# Designing a minibinder for a Corynebacterium Fe/B12-binding protein

The starting design is a helical minibinder of 79 residues, set against an Fe/B12 periplasmic-binding domain-containing protein from Corynebacterium. All structures and outcomes here are computed, and none is measured.

Target sequence: MRDQIELPDGTTSSFIVFGDGEGAAALTPEAPQNQILSRLGFDLTEVPEDIKGDTSMGKDRGDIISLALENVQPGLPGDNWISVSNSKDKEEELRSHPAFSTAPAVVGDRLYTTPPSTFRLDYFSANILLDSILEQFGK

Starting binder: SNRIRDLRRELEERAARVAGDSPILRRILEQAARDPRAGRRESDRVIDEARRSGEPRLFSPEQRAFFEQALYNRALRNQ

A model of the two together, with the target as the first chain:
């Protein structure tokens, strides 16, 4: 009973807001945060192929794909959004900047956030991520 | 099945293997089992004390990577 979760319906896109109106990093299957979310049973999206080739910022990385503002919503097509590692300013940007705030997941109250310490996962912050998921999706 | 509990157990088992017989790291793991934020604060404090006392090799590279900042999202360097 304790530590059980009920996952949201539909697909989920996971990402980290860059901040300062600079867009977002979509997490790939290689990202440690996504490996945990996948193990928990989330149906995770990937950035669509026609978006992936548009940014030079993401070509050096296996764990993220960088999305400029105009590509945030097309690059994160999930029914639900999980924004990882949020500061106060990033949470405000998600709800006020049109590139994020007009997304169906945000408008429909299917946006979920995790604490700043989940930016880099180690033993402690991985457990903080699990605590955050349990708090938001716990039965 | 309880996926949260299974993942916590896997993380704890890895941490225990990396900590080995170190009394300091085992104490940190005991604190983290109750509260991961408290475990993090204790780990940071122990590392800072070791650096100030001139014991820079208190932890092996593997122990530091797992307990201090083992996983890194390379795209987000200035969080």
């Amino acid at each position: 009973m304790r530590d059980q979760i009920e996952l949201p319906d539909g697909t989920t896109s996971s990402f980290i807001v860059f901040g300062d109106g600079e867009g977002a990093a979509a997490l790939t299957p290689e990202a440690p945060q996504n490996q945990i979310l996948s193990r928990l049973g989330f149906d995770l999206t990937e950035v669509p192929e026609d978006i992936k080739g548009d940014t030079s910022m993401g070509k050096d990385r296996g764990d993220i794909i960088s999305l400029a503002l105009e590509n945030v919503q097309p690059g994160l097509p999930g029914d639900n959004w999980i924004s990882v590692s949020n500061s106060k300013d990033k949470e405000e940007e998600l709800r006020s900047h049109p590139a994020f705030s007009t997304a169906p997941a945000v408008v429909g109250d299917r946006l979920y956030t995790t604490p700043p310490s989940t930016f880099r996962l180690d033993y402690f912050s991985a457990n903080i991520l699990l605590d955050s998921i349990l708090e938001q999706f716990g039965k | 099945s309880n996926r949260i509990r299974d993942l916590r157990r896997e993380l704890e088992e890895r941490a225990a293997r990396v900590a080995g017989d170190s009394p300091i790291l085992r104490r940190i793991l005991e604190q983290a089992a109750r509260d991961p934020r408290a475990g993090r604060r204790e780990s940071d404090r122990v590392i800072d004390e070791a650096r100030r006392s001139g014991e820079p090799r208190l932890f092996s590279p593997e122990q530091r990577a797992f307990f201090e900042q083992a996983l890194y999202n390379r795209a987000l360097r200035n969080q």

The binder's helix 1 lies across target L40 and L130, with salt bridges from binder R8 to target D131 and binder E10 to target R39. Helices 2, 3 and 4 gather around target Y123 and F124, an aromatic pair at the start of a helix.

Each variant is built on the running best and compared with it. Residues belong to the binder unless marked as the target's.

## A15W, P36L and L71R

Should we expect A15W, P36L and L71R to boost binding? No, a steep decline is predicted. In the starting design, A15 in helix 1 rests against target Y123, P36 in helix 3 meets target N127 and I128, and L71 in helix 4 has no stable partner. The variant cannot be placed reliably. Larger side chains may crowd the interface, but no single change can be blamed.

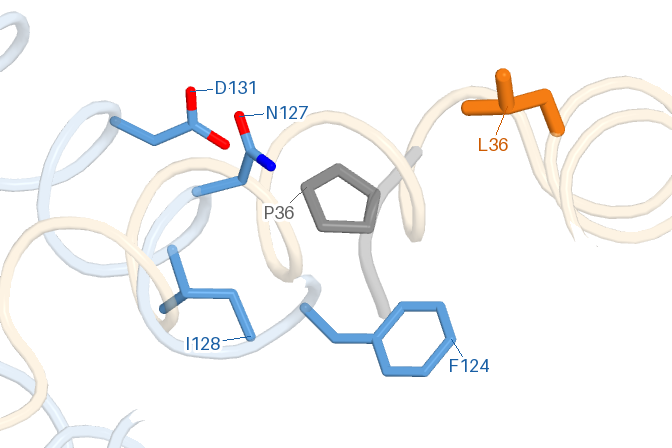
P36L laid onto the earlier pose near target F124, N127, I128 and D131, with the old side chain gray, the new one orange and target residues blue. Throughout, dashed lines are the polar contacts of just the one model drawn; the discussion ignores those that don't recur across predictions.

## R77V

Is R77V likely to strengthen binding? No, it is probably neutral. R77, late in helix 4, only grazes target F119 and R120, and valine makes no lasting contact. There seems to be little to lose here, and the starting design remains the running best.

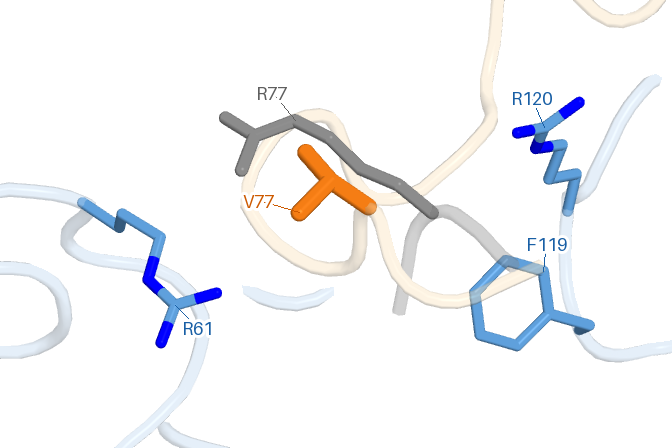
R77V with target R61, F119 and R120.

## R8E

Is the R8E variant a poorer binder than the running best? Yes, it is predicted to be much poorer. From helix 1, R8 hydrogen-bonds to target N127, leans on target L130 and pairs with target D131. With glutamate, no trustworthy pose emerges. Placing a negative charge beside an aspartate plausibly turns attraction into repulsion.

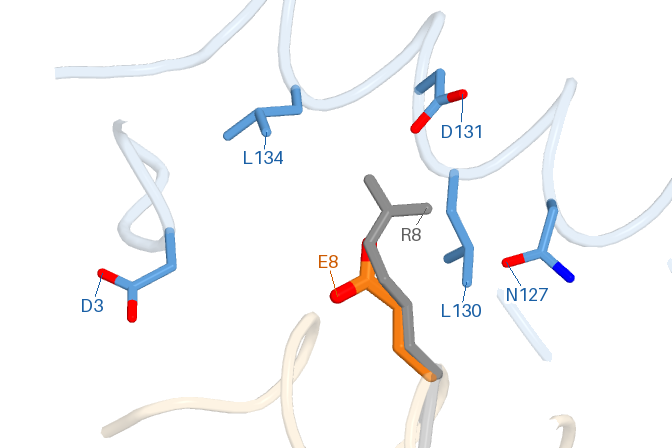
R8E with target D3, N127, L130, D131 and L134.

## R8A

What is the call on R8A: keep, cut or indifferent? Cut, because predicted binding worsens. Alanine gives up the hydrogen bond and salt bridge and only brushes target L130. New contacts, including a salt bridge from R5 to target D3, do not compensate. Since alanine is uncharged, the arginine's own interactions appear to matter.

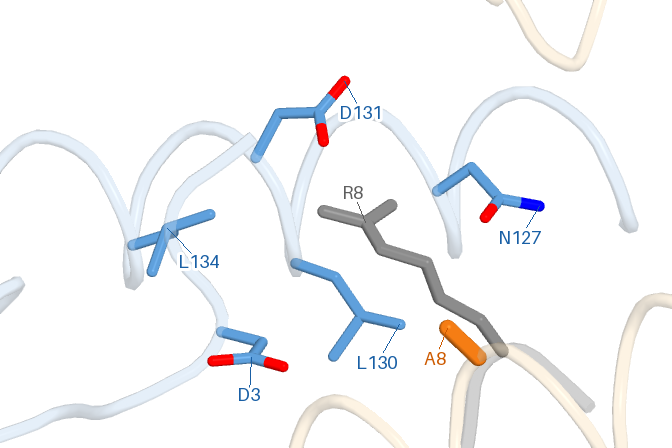
R8A with target D3, N127, L130, D131 and L134.

## R8M

Should we expect R8M to boost binding? No, expect a large decline. Methionine preserves the contact with target L130 but cannot replace the bonds to target N127 and D131, and the binder shifts. All three substitutions point to a need for arginine's charged tip, though the contacts do not explain why methionine fares worse than alanine.

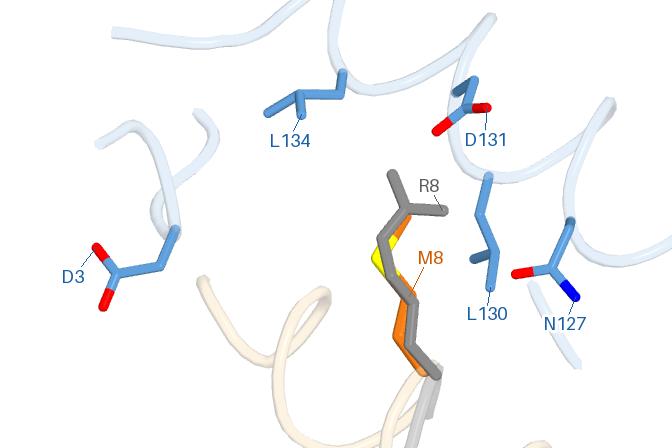
R8M with target D3, N127, L130, D131 and L134.

## N2H and F67N

Are N2H and F67N likely to strengthen binding? No, they probably weaken it. In the N-terminal loop, histidine touches target Q4 where asparagine touched target D3. In helix 4, F67 lay against target F124, while asparagine scarcely reaches it or target D122. Losing an aromatic partner is a plausible cost, although the two changes are not separated.

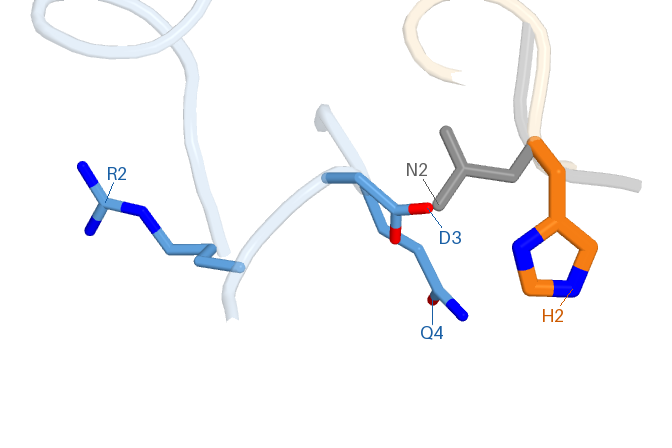
N2H with target R2, D3 and Q4.

## I4L and N73V

Is the variant with I4L and N73V a poorer binder than the running best? No, it is predicted to bind better, and both changes carry forward. In helix 1, leucine keeps target D3 and L40 but trades target I5 and L130 for L134. In helix 4, N73 only skimmed the target, whereas valine settles against target P32. The pose shifts too, so better hydrophobic fit could come from either change.

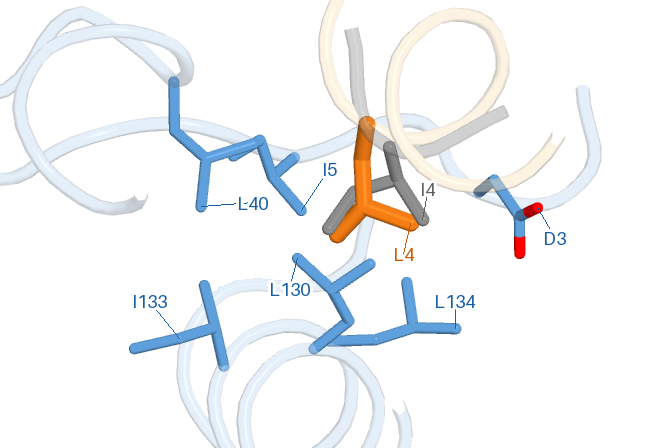
I4L with target D3, I5, L40, L130, I133 and L134.

## Q69V

Keep, cut or indifferent on Q69V? Indifferent, as predicted binding is essentially flat. Glutamine in helix 4 touches target D122, and valine touches target R120 instead. One contact apparently substitutes for the other, and Q69 stays.

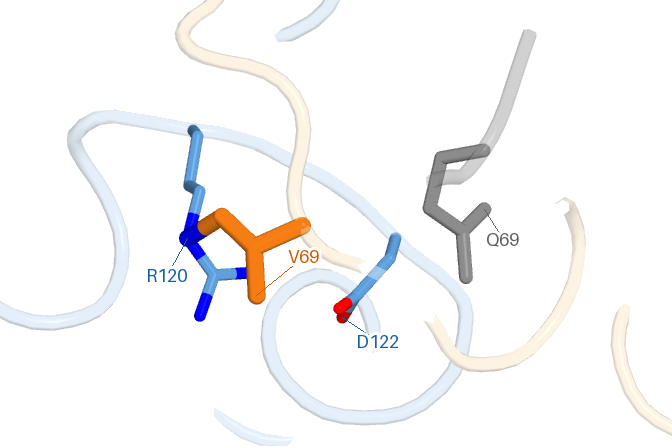
Q69V with target R120 and D122, the old binder laid onto the new pose.

## E12Y

Should we expect E12Y to boost binding? Yes, a boost is likely, and this becomes the running best. Glutamate in helix 1 hardly reaches target Y123, but tyrosine rests against it. A32 also gains contact with that residue, and the L29 backbone hydrogen-bonds to it. Enclosing the target's ring more fully seems to outweigh the hydrogen bonds lost at N2.

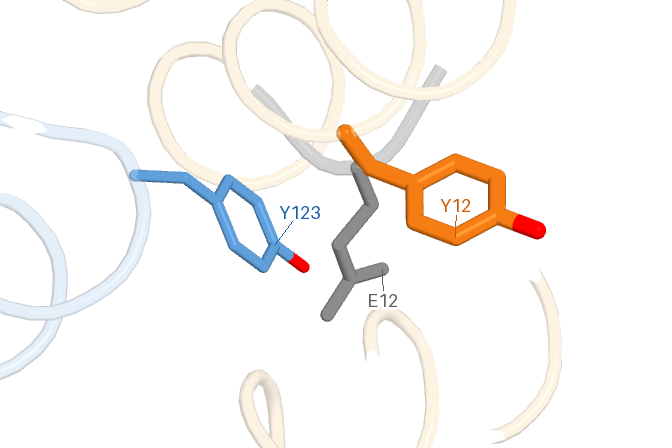
E12Y with target Y123.

## P36A and Y72R

Are P36A and Y72R likely to strengthen binding? No, they probably weaken it severely. In the running best, P36 sits against target F124, N127 and I128, while Y72 in helix 4 lightly touches target P32 and L121. The variant has no dependable pose. Removing proline could cost packing or local rigidity, but this pair cannot show which change is responsible.

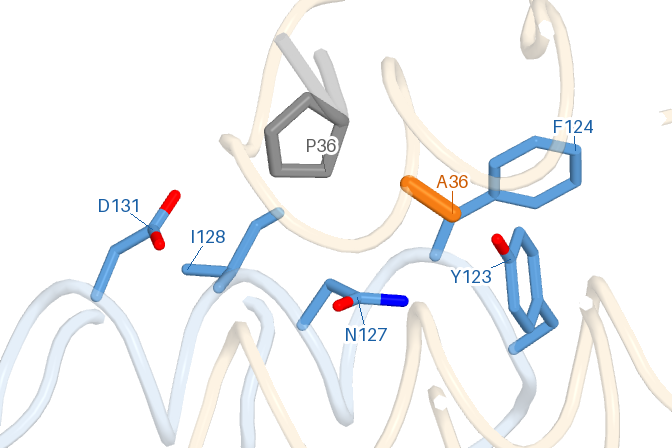
P36A laid onto the earlier pose, with target Y123, F124, N127, I128 and D131.

## Y72K

Is the Y72K variant a poorer binder than the running best? Yes, far poorer by prediction. With lysine, the binder finds no convincing placement. Tyrosine's faint contacts with target P32 and L121 do not explain so large an effect.

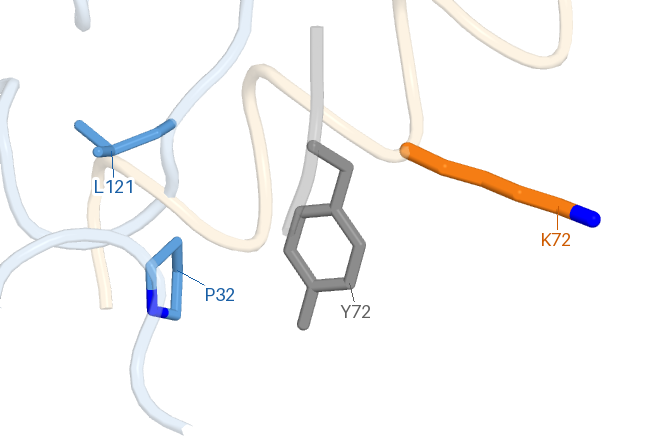
Y72K laid onto the earlier pose, with target P32 and L121.

## I28L, D35N and Y72R

What is the call on I28L, D35N and Y72R? Keep, since predicted binding improves, and all three enter the running best. L28 in helix 2 meets target F124 as isoleucine did, and loop position 35 remains without a stable partner. R72 forms a salt bridge with target D122 and a hydrogen bond to the backbone of target R120, despite that residue's like charge. The pose shifts, and Y12 leaves target Y123.

Arginine's broad tip may make bonds that lysine cannot. Still, Y72R also appeared in the much weaker P36A variant, so its context matters and it cannot take sole credit.

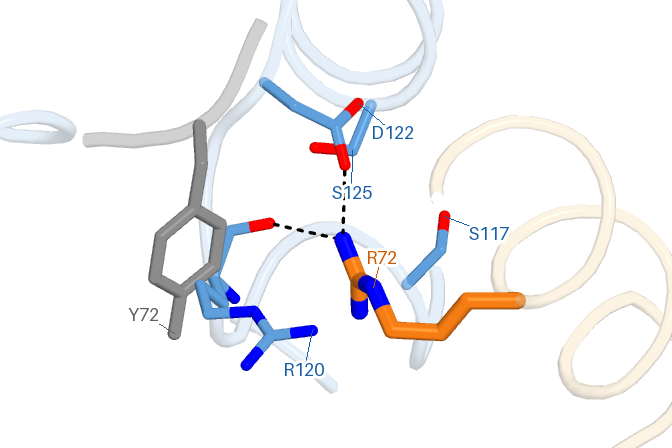
Y72R with target S117, R120, D122 and S125, the old binder laid onto the new pose.

## A15I, F66I and L76G

Should we expect A15I, F66I and L76G to boost binding? No, a sharp decline is expected. A15 touches target Y123, while in helix 4 F66 spans target Y123 and F124 and L76 meets target S117. The variant yields no reliable pose. Crowding at 15, a missing ring at 66 and a helix loosened by glycine are all possible causes.

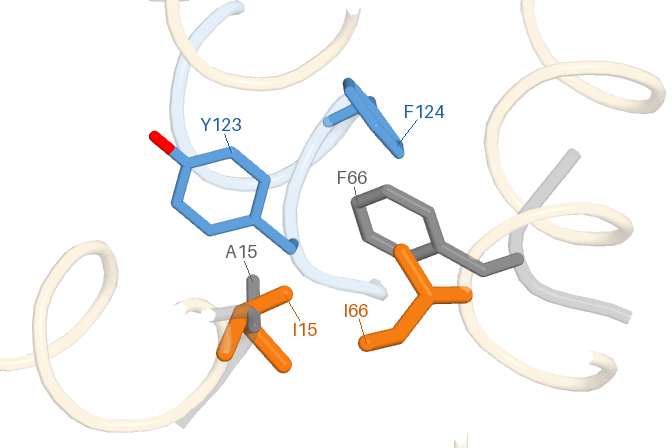
F66I and A15I with target Y123 and F124.

## L4G, L29F and R37T

Are L4G, L29F and R37T likely to strengthen binding? No, they probably weaken it greatly. Glycine gives up leucine's contact with target L134, and R8 loses its hydrogen bond to target N127. F29 in helix 2 retains leucine's interactions with target Y123, and T37 in helix 3 adds a hydrogen bond to target D131. A loosened helix 1 is a reasonable suspect, though unproven.

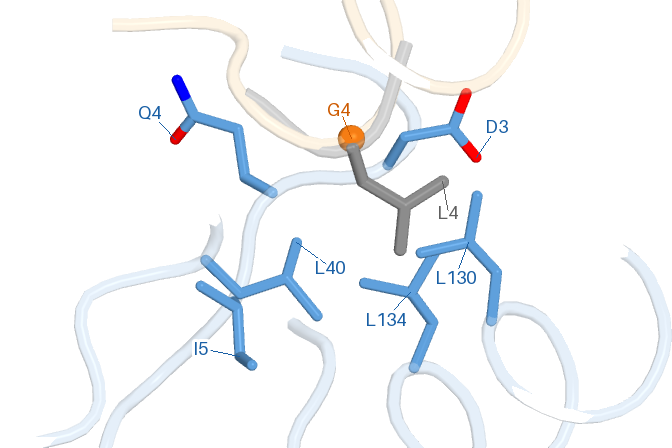
L4G with target D3, Q4, I5, L40, L130 and L134.

## L7A

Is the L7A variant a poorer binder than the running best? Yes, the prediction is much poorer. Leucine in helix 1 spans target R39, L40 and L130, while alanine reaches only L130. R72 and V73 also lose contacts over in helix 4, suggesting that hydrophobic bulk at 7 helps seat the whole binder.

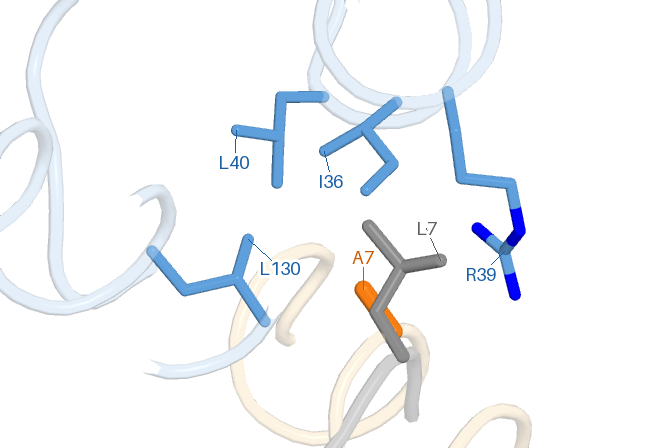
L7A with target I36, R39, L40 and L130.

## R3K, L4I and A70M

Keep, cut or indifferent on R3K, L4I and A70M? Cut, because predicted binding falls a long way. In helix 1, lysine still touches target L40 but lacks arginine's hydrogen bond to its backbone, and isoleucine swaps target L134 for D3 and L40. In helix 4, M70 meets target F124 as alanine did, but L28 loses that ring, perhaps through crowding. Any of these could contribute.

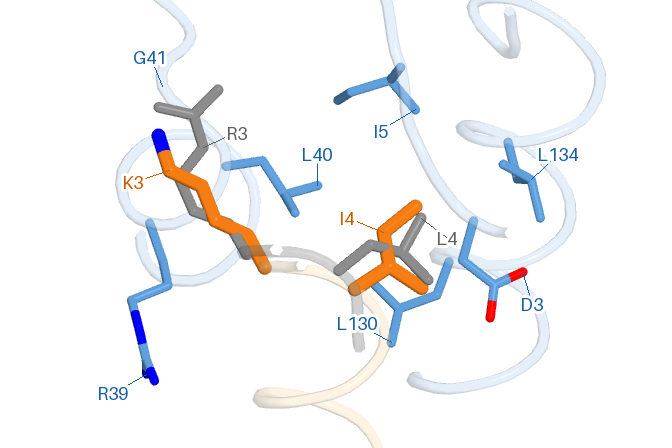
L4I and R3K with target D3, I5, R39, L40, G41, L130 and L134.

## E10A and Q69E

Should we expect E10A and Q69E to boost binding? No, expect a major decline. Alanine removes helix 1's salt bridge to target R39. Where Q69 touched target D122 and F124, glutamate hydrogen-bonds to the target backbone from D122 to S125, but also brings a negative charge close to target D122. L29 loses its hydrogen bond to target Y123. The new bonds apparently cannot offset these costs, whichever change dominates.

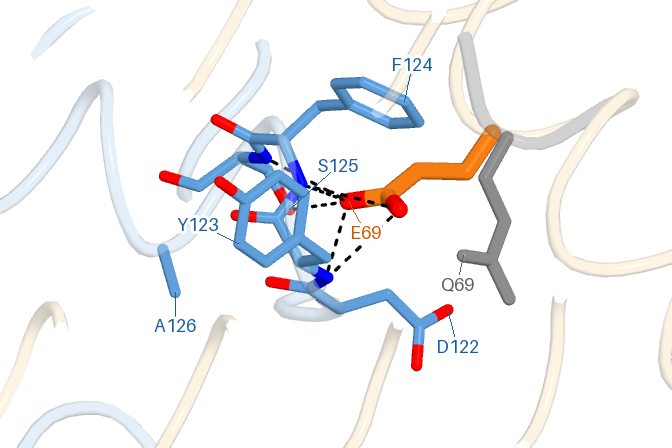
Q69E with target D122, Y123, F124, S125 and A126.

## L7V and R14P

Are L7V and R14P likely to strengthen binding? Yes, that is likely, and both carry forward. Valine lets go of target L40 but, unlike alanine, holds target R39 as well as L130. Further along helix 1, R14 sat near the like-charged target R39, and proline has no stable contact. Relief of that repulsion could explain the gain, but neither change is tested alone, and proline usually strains a helix.

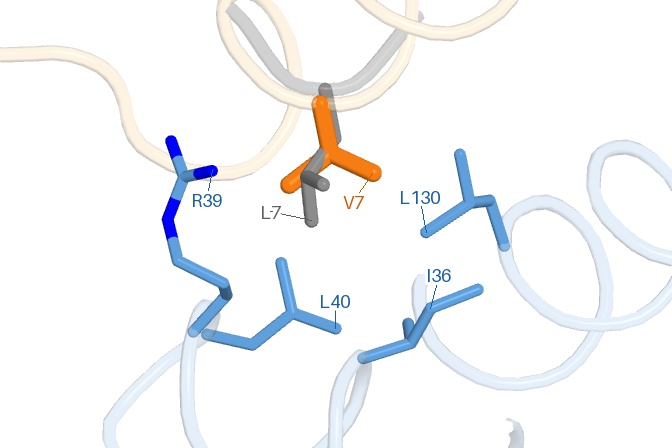
L7V with target I36, R39, L40 and L130.

## L11W and A70I

Is the variant with L11W and A70I a poorer binder than the running best? Yes, it is predicted to be far poorer. In helix 1, tryptophan keeps leucine's contacts with target Y123 and A126 and adds target P32, I36, L121 and D122. I70 touches target F124, as alanine did. However, V7 loses target R39, L28 loses target F124, and L29 loses its hydrogen bond to target Y123. Extra bulk at either position may push neighbors out of place.

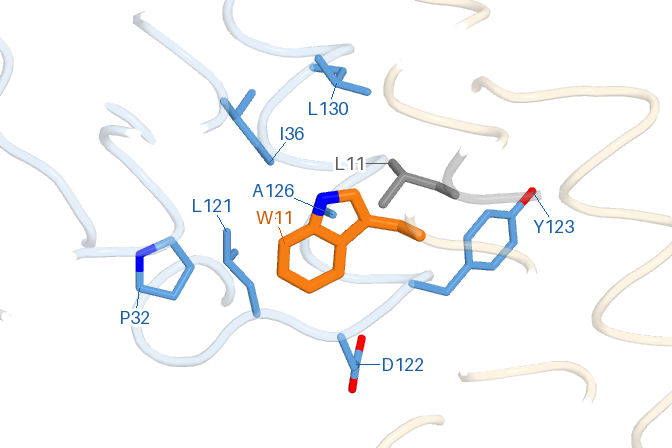
L11W with target P32, I36, L121, D122, Y123, A126 and L130.

## The overall best

The best design is the L7V and R14P variant, which also inherits I4L, E12Y, I28L, D35N, Y72R and N73V. It has a confidently modelled interface and is predicted to bind far better than the start.

Final binder: SNRLRDVRRELYEPAARVAGDSPILRRLLEQAARNPRAGRRESDRVIDEARRSGEPRLFSPEQRAFFEQALRVRALRNQ

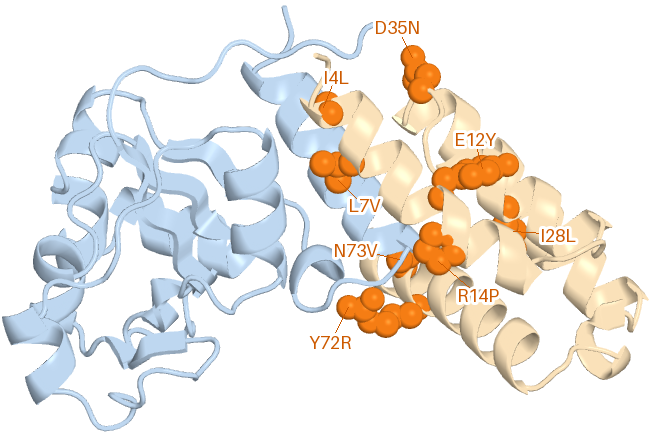
The final complex, with the target pale blue, the binder pale orange and side chains that differ from the start as orange spheres.

## What this target wants

The predictions favor a close hydrophobic fit around target Y123 and F124, supplied by L11, A15, L28, L29, A32, F66, A70 and V73. Tyrosine at 12 helped when introduced, although its contact does not persist in the final pose. Along helix 1, they favor leucine at 4 against target L134, and valine or leucine at 7 against target R39 and L130.

They also favor matched charges around that patch. The clearest case is arginine at 8, facing target N127 and D131. E10 pairing with target R39 and R72 pairing with target D122 fit the same pattern, though their evidence comes from combined changes.

The predictions argue against replacing R8, shrinking position 7 to alanine or putting lysine at 72. Less certainly, they discourage enlarging 11, 15 or 70, replacing P36, removing the rings at 66 and 67, and placing an acid beside target D122. Extra contacts are a poor guide when they come at the expense of those already holding the target's aromatic pair.